How does a protein grip a helical surface with no deep pocket to fill? Small alanines and a leucine offer only shallow greasy patches, while the glutamines and histidine beside them need hydrogen-bond partners. That is the problem posed by this site on a bacterial DUF302 domain-containing protein, and the binder is a nanobody. Structures and binding effects here are all computed, so they may be mistaken.

The target: MTGGSSTMAPHSDRGIIDERSRHSVEQTVQSLTALLHAKGVTLFALVDHSGEAAKIGMTMPPTKLLIFGNPKAGTPLMLAAPSVAIDLPLKILVWEDARGRTWLSYNSPAYLQERHGVPQALLPNIAVVETLARAAGE

The starting nanobody: QVQLVEYGGGSVQAGGYLRLSCVASGSISSIDAMGWYRQAPGKERELVASINDKGSPYYADSVKGRFTISRDNAKNTVYLQMNSLKPEDTAVYYCAALTLGGGPKQYWGQGTQVTVSS

Computed backbone of the complex, before any changes:
Amino acid sequence: MTGGSSTMAPHSDRGIIDERSRHSVEQTVQSLTALLHAKGVTLFALVDHSGEAAKIGMTMPPTKLLIFGNPKAGTPLMLAAPSVAIDLPLKILVWEDARGRTWLSYNSPAYLQERHGVPQALLPNIAVVETLARAAGE
Amino acid sequence: QVQLVEYGGGSVQAGGYLRLSCVASGSISSIDAMGWYRQAPGKERELVASINDKGSPYYADSVKGRFTISRDNAKNTVYLQMNSLKPEDTAVYYCAALTLGGGPKQYWGQGTQVTVSS
């Protein structure tokens, strides 16, 4: 049964894990960037959705997507379950809800495993996303 | 557990340069990255540059090509060479260290003022 467990998290029932952050979106993004760098994980892109909206004169709450990974972790996944490549590199969305609360959201490892048939032995290669999100929100 | 002391702040004219240093002491073997944050009045503290334990640097877009971070492991010291300084670089610069063992933890220095006048 997916998604029946969390009335406190915006998306828990659709293969998305939402972690609450104690910090602003900007501070959370900076913490996550520092964590990725300290672990030697490449930050491939930062997509600033709210900043792009502002460029065309539209307003939305702060919303930023970090896309990150390394081929050491990703290559075995794609060799074993090629379709997982559509959901890689791993990514975390950092965003502010209507009440001003900051969240980190990401595809759950269980969702990715079930969706693509990821072998159990390779689950640690995607589970790092949970560790990073939790740490960045602390 | 980790103590950080910054040196090298001051005032310069736009286009000038400064070099900051940060000396780490205490449980320094646990440090996974060191770097610099800055905070201008009324703004949130922002990450400027970082260097991890393998010597790989990270730079914020606003300073790329102008600032260089480096590390002297023998002296447990991290440097920030700041070239082509602009008035918008004016801030208090804080050295920071990040440890990951036992859960992530960030340590801070006391800060050093950098003022860039036009």

Numbering runs sequentially along each chain rather than following an antibody scheme. The nanobody's framework meets the target's S24, Q27, Q30 and T33, its CDR2 loop gathers around the target's H37, and CDR3 covers the target's A34, L35, A38, K39 and A135. Every swap is made in the nanobody and judged against the baseline, the best design so far.

How does S56→G/Y58→D bind compared with the baseline? More weakly, the prediction says. In CDR2, S56 makes a backbone hydrogen bond to the target's H37, while Y58 lies against that histidine and the target's T33. The candidate has no reliable pose. A short, charged aspartate seems a poor substitute for the ring, though both swaps are suspects.

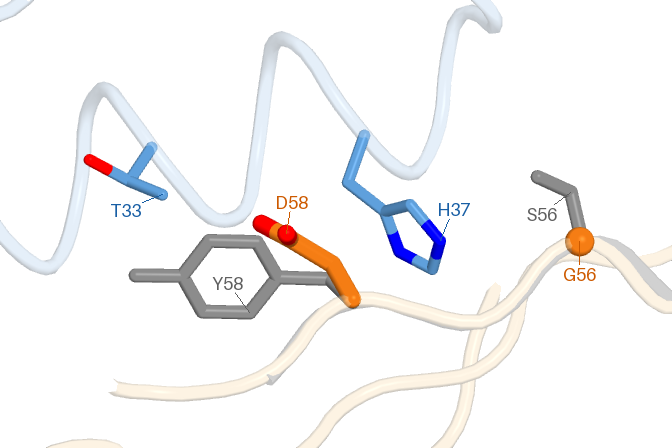
Y58→D and S56→G overlaid on the baseline pose near the target's T33 and H37, with old side chains gray, new ones orange and target residues blue. The close-ups each come from a single predicted structure, whose polar contacts are dashed; only those that persist from model to model count as bonds in the text.

Does D32→L/S50→G damage the interface? Yes, predicted binding suffers. D32 in CDR1 only grazes the target's A38, but S50 in CDR2 hydrogen-bonds to the target's H37. Glycine has no hydroxyl to offer, which may be why no dependable complex emerges.

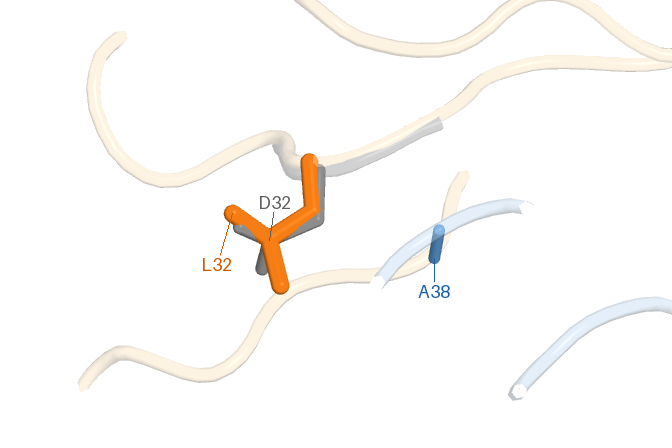
D32→L overlaid on the baseline pose beside the target's A38.

Is complex formation favoured or disfavoured by D32→Y/L98→M? Disfavoured, as modelled. L98 in CDR3 nestles against the target's A34, L35 and A38. Methionine is just as greasy but more flexible, and tyrosine adds bulk at the rim. Either could account for the uncertain pose.

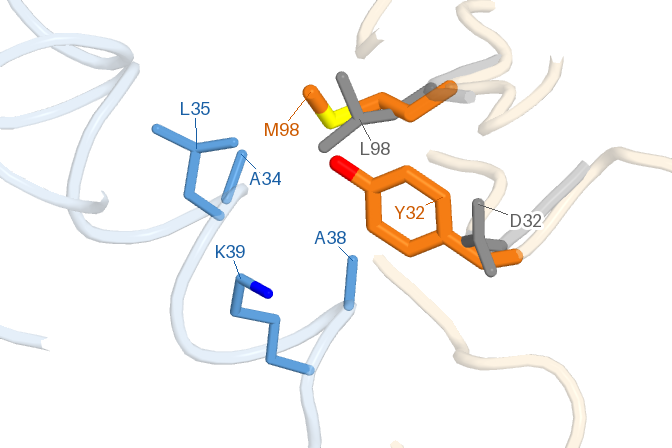
L98→M and D32→Y overlaid on the baseline pose near the target's A34, L35, A38 and K39.

Is S56→W/L100→R a stronger binder? No, it is predicted to be weaker, with no settled pose. L100 in CDR3 rests on the target's A38 and K39, so arginine would bring positive charge up to a lysine. Tryptophan might also crowd the backbone bond from position 56 to the target's H37.

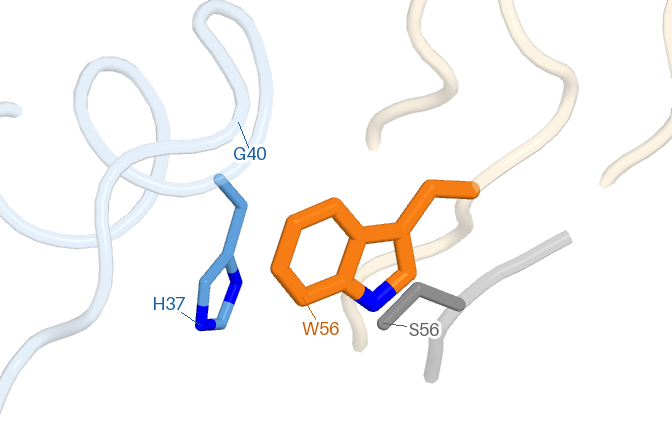
S56→W near the target's H37 and G40.

How does I51→T/L98→D compare? It is expected to bind less tightly, and its placement is unclear. I51 in CDR2 merely brushes the target's H37. The likelier problem is aspartate at 98, a charge where leucine covered the target's nonpolar A34, L35 and A38.

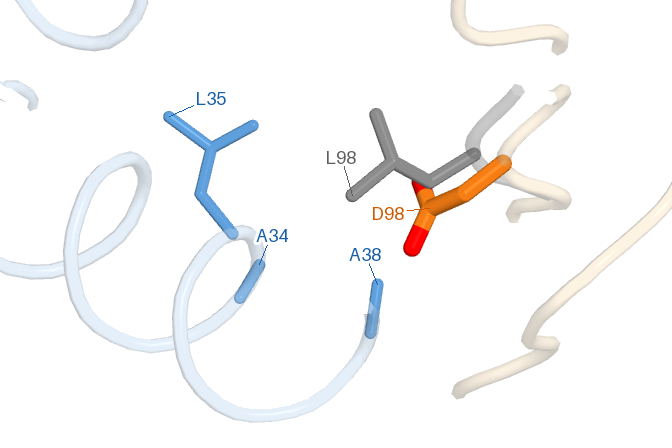
L98→D overlaid on the baseline pose against the target's A34, L35 and A38.

Does N52→V harm the interface? Yes, binding likely suffers. N52 in CDR2 both leans on the target's H37 and hydrogen-bonds to its backbone. Valine's side chain cannot make that bond, and this swap alone leaves the model without a trustworthy pose, suggesting that the polar amide matters.

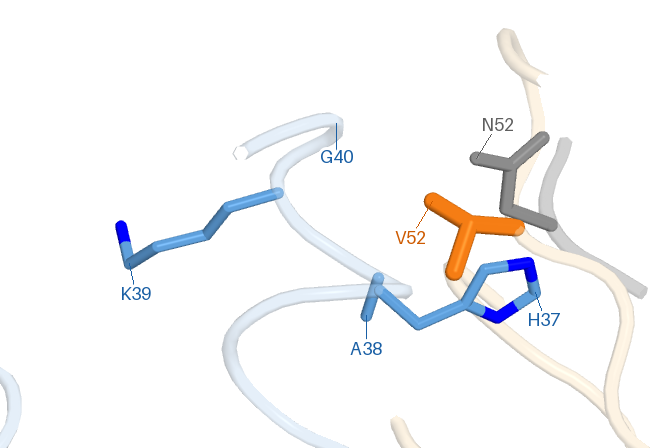
N52→V overlaid on the baseline pose near the target's H37, A38, K39 and G40.

Does D53→S favour or disfavour the complex? It favours it in the prediction, and this becomes the baseline. Neither residue at this CDR2 position makes lasting contact with the target, and the framework's L47 actually loses its packing on the target's T33. The contacts don't explain the gain.

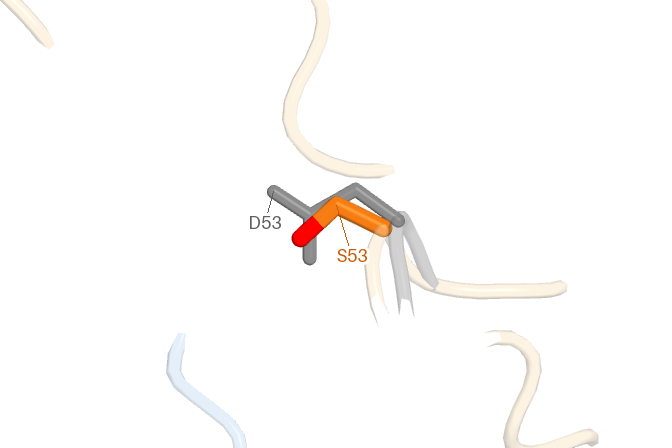
D53→S, with no target residue close enough to draw.

Is S53→D/S56→G stronger than this baseline? No, it is computed to be weaker. Position 53 still makes no steady contact, and glycine keeps the backbone bond to the target's H37, so undoing the last gain may be explanation enough. This candidate holds a pose and differs from the first only in having Y58, which points to Y58→D as the reason that one lost its footing.

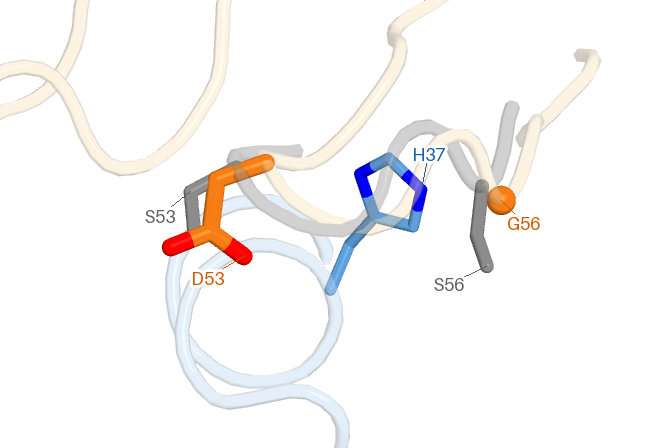
S56→G and S53→D, with the target's H37.

How well does D32→V/L98→V bind? Far more weakly, by prediction, and with no convincing pose. Valine at 98 may be too short to span the target's A34, L35 and A38, although the loss of aspartate at 32, next to the target's A38, could contribute.

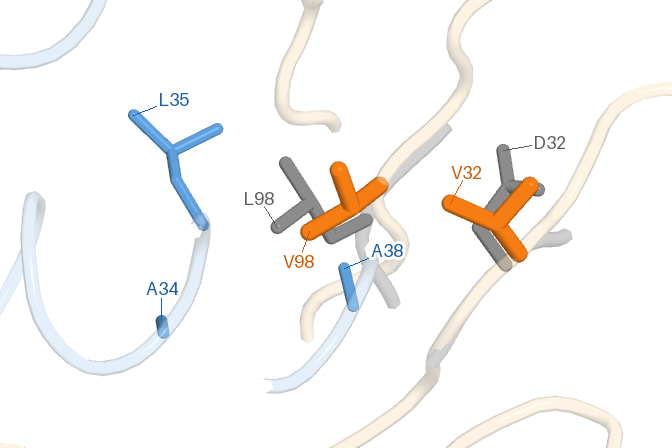
L98→V and D32→V near the target's A34, L35 and A38.

Does N52→L/P104→F damage the interface? Yes, predicted binding falls sharply. Leucine, like valine, cannot reproduce N52's bond to the backbone of the target's H37. P104 in CDR3 tucks against the target's L35 and A135, where phenylalanine adds bulk and removes proline's rigidity. The complex cannot be placed with confidence.

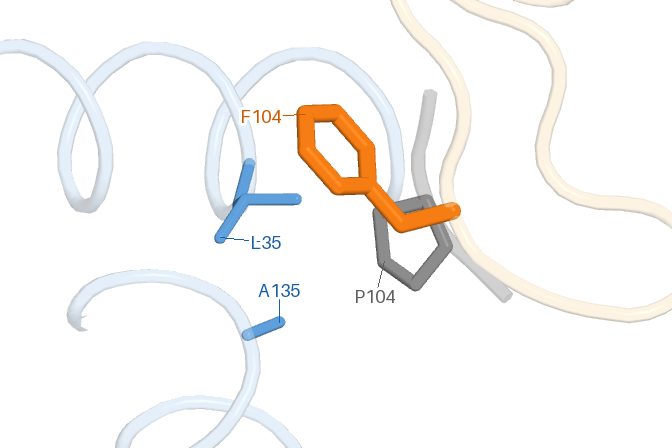
P104→F overlaid on the baseline pose by the target's L35 and A135.

Is the complex favoured or disfavoured by I28→T/Y58→L? Favoured, the model says, and both swaps carry forward. Leucine packs on the target's T33 and H37 as tyrosine did, so an aromatic ring appears unnecessary. Position 28 in CDR1 has no steady contact either way, and the nanobody's L47 slips off the target's A34. Neither swap can claim the gain alone.

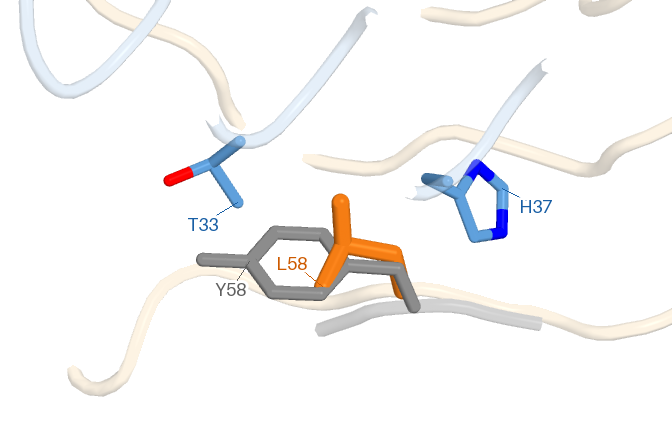
Y58→L against the target's T33 and H37.

Is I51→F/L58→F a stronger binder? No, it is predicted to be much weaker, and its pose is unresolved. Tyrosine has already fitted at 58, on the target's T33 and H37, so a ring there seems an unlikely obstacle. Phenylalanine at 51, where isoleucine hardly reaches the target, may instead distort CDR2.

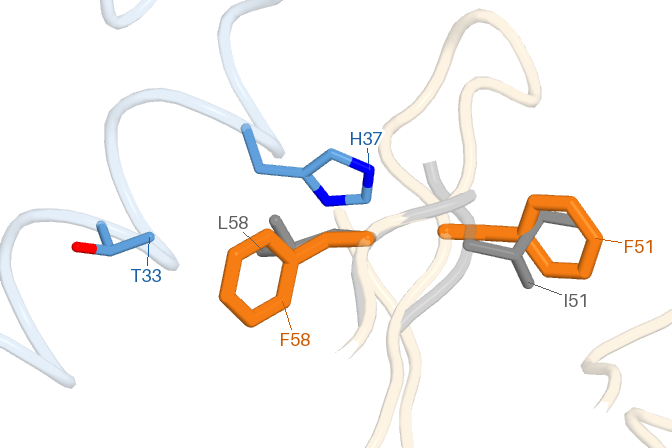
L58→F and I51→F overlaid on the baseline pose near the target's T33 and H37.

How does A33→M/L58→D measure up? Its modelled binding is far weaker, with no firm pose. The nanobody's A33 in CDR1 sits against the target's A38, perhaps leaving no room for methionine. Aspartate at 58 again replaces packing on the target's T33 and H37 with a charge.

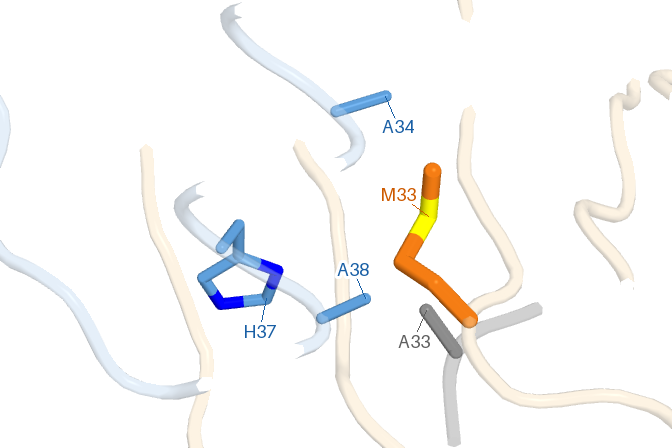
A33→M near the target's A34, H37 and A38.

Does M34→T/Q106→Y hurt the interface? No, it likely benefits binding, and the pair joins the baseline. The nanobody's position 34 in CDR1 stays out of steady contact, while Y106 in CDR3 lightly reaches the target's S31 and A34, which glutamine did not. In the framework, R45 gains a backbone hydrogen bond to the target's Q30, and L47 gains packing on that residue. The nanobody may be seated more snugly, through either swap or both.

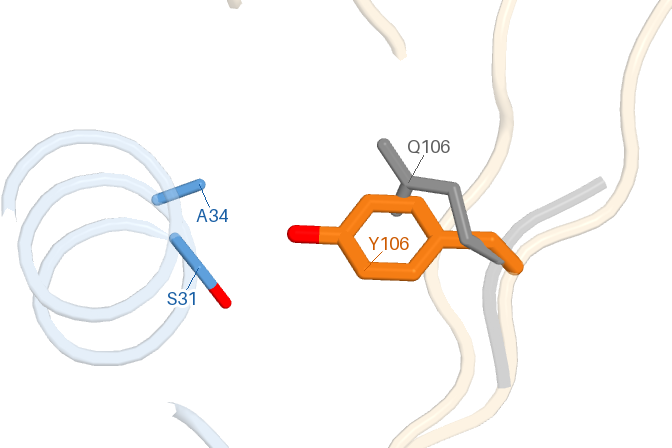
Q106→Y beside the target's S31 and A34.

Does S56→I/P104→R favour or disfavour the complex? It is strongly disfavoured in the calculation, which finds no reliable pose. Arginine puts a long, charged chain where proline met the target's nonpolar L35 and A135. Branched isoleucine could also strain the backbone that bonds to the target's H37.

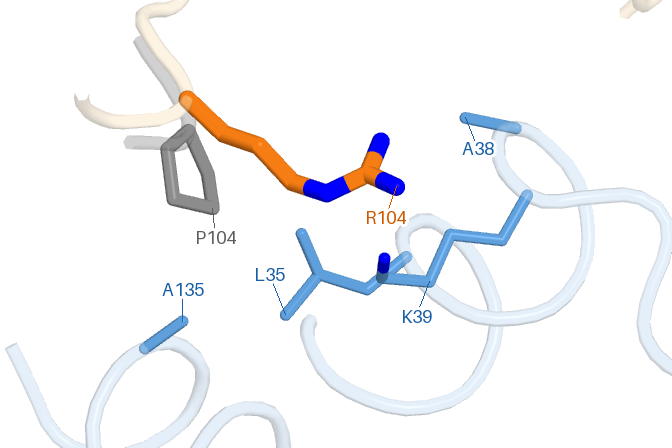
P104→R overlaid on the baseline pose near the target's L35, A38, K39 and A135.

Is A33→E/L98→Y stronger than the baseline? No, it is expected to be far weaker, and the pose is again uncertain. Both original residues touch the target's A38, with L98 also on the target's L35. A carboxylate and a large ring probably ask too much of this close nonpolar fit.

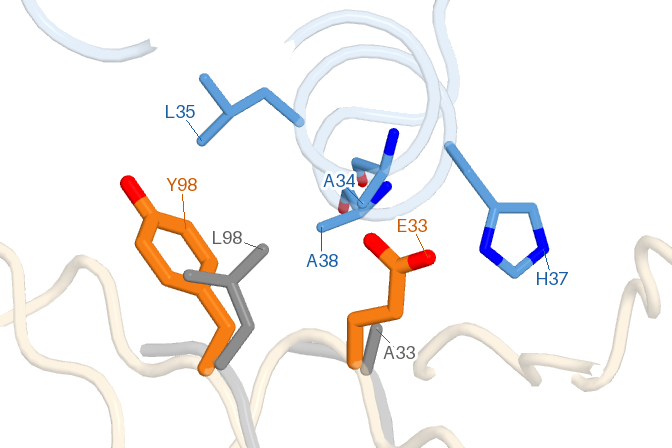
L98→Y and A33→E overlaid on the baseline pose near the target's A34, L35, H37 and A38.

How does L58→W/T99→V bind by comparison? About as well, the prediction says, so the baseline stays. Tryptophan covers the target's T33 and H37 as leucine does, and position 99 in CDR3 makes no steady contact before or after. The nanobody's L47 regains the target's A34, while its E44 loses a hydrogen bond to the target's Q27.

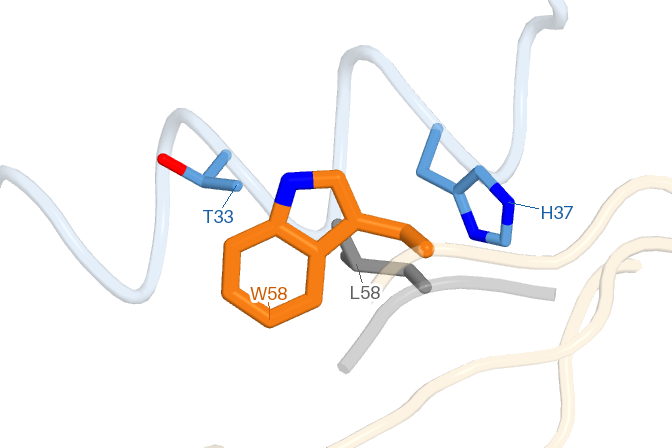
L58→W against the target's T33 and H37.

The best design overall carries I28→T/M34→T/D53→S/Y58→L/Q106→Y. It has a confidently modelled interface and is predicted to bind far better than the start.

Its sequence: QVQLVEYGGGSVQAGGYLRLSCVASGSTSSIDATGWYRQAPGKERELVASINSKGSPLYADSVKGRFTISRDNAKNTVYLQMNSLKPEDTAVYYCAALTLGGGPKYYWGQGTQVTVSS

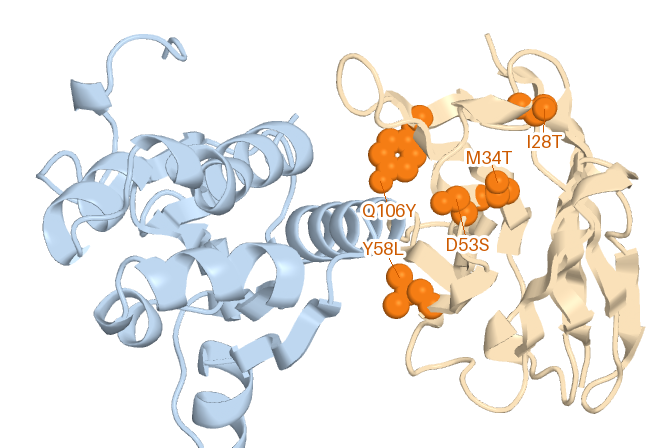
The final complex, with the target pale blue, the nanobody pale orange and side chains that differ from the start as orange spheres.

So what does this target want? The predictions favour polar partners around its H37: the nanobody's S50 and N52, plus the backbone at 56. Position 58 calls for a sizeable, uncharged side chain on the target's T33 and H37, with leucine, tyrosine and tryptophan all accommodated. The target's L35, A38, K39 and A135 suit compact nonpolar partners, namely the nanobody's A33, L98, L100 and P104. The framework's E44, R45 and L47 complete the grip through hydrogen bonds to the target's S24, Q27 and Q30, though E44 sits near the like charge of the target's E26.

The predictions argue against replacing N52 with a hydrophobe or putting aspartate at 58. They also discourage charge or changes of shape at the nanobody's 33, 98, 100 and 104, though those swaps all came in pairs, leaving individual blame uncertain. The modelled gains come from keeping that core intact and adjusting position 58 and residues at or beyond the rim.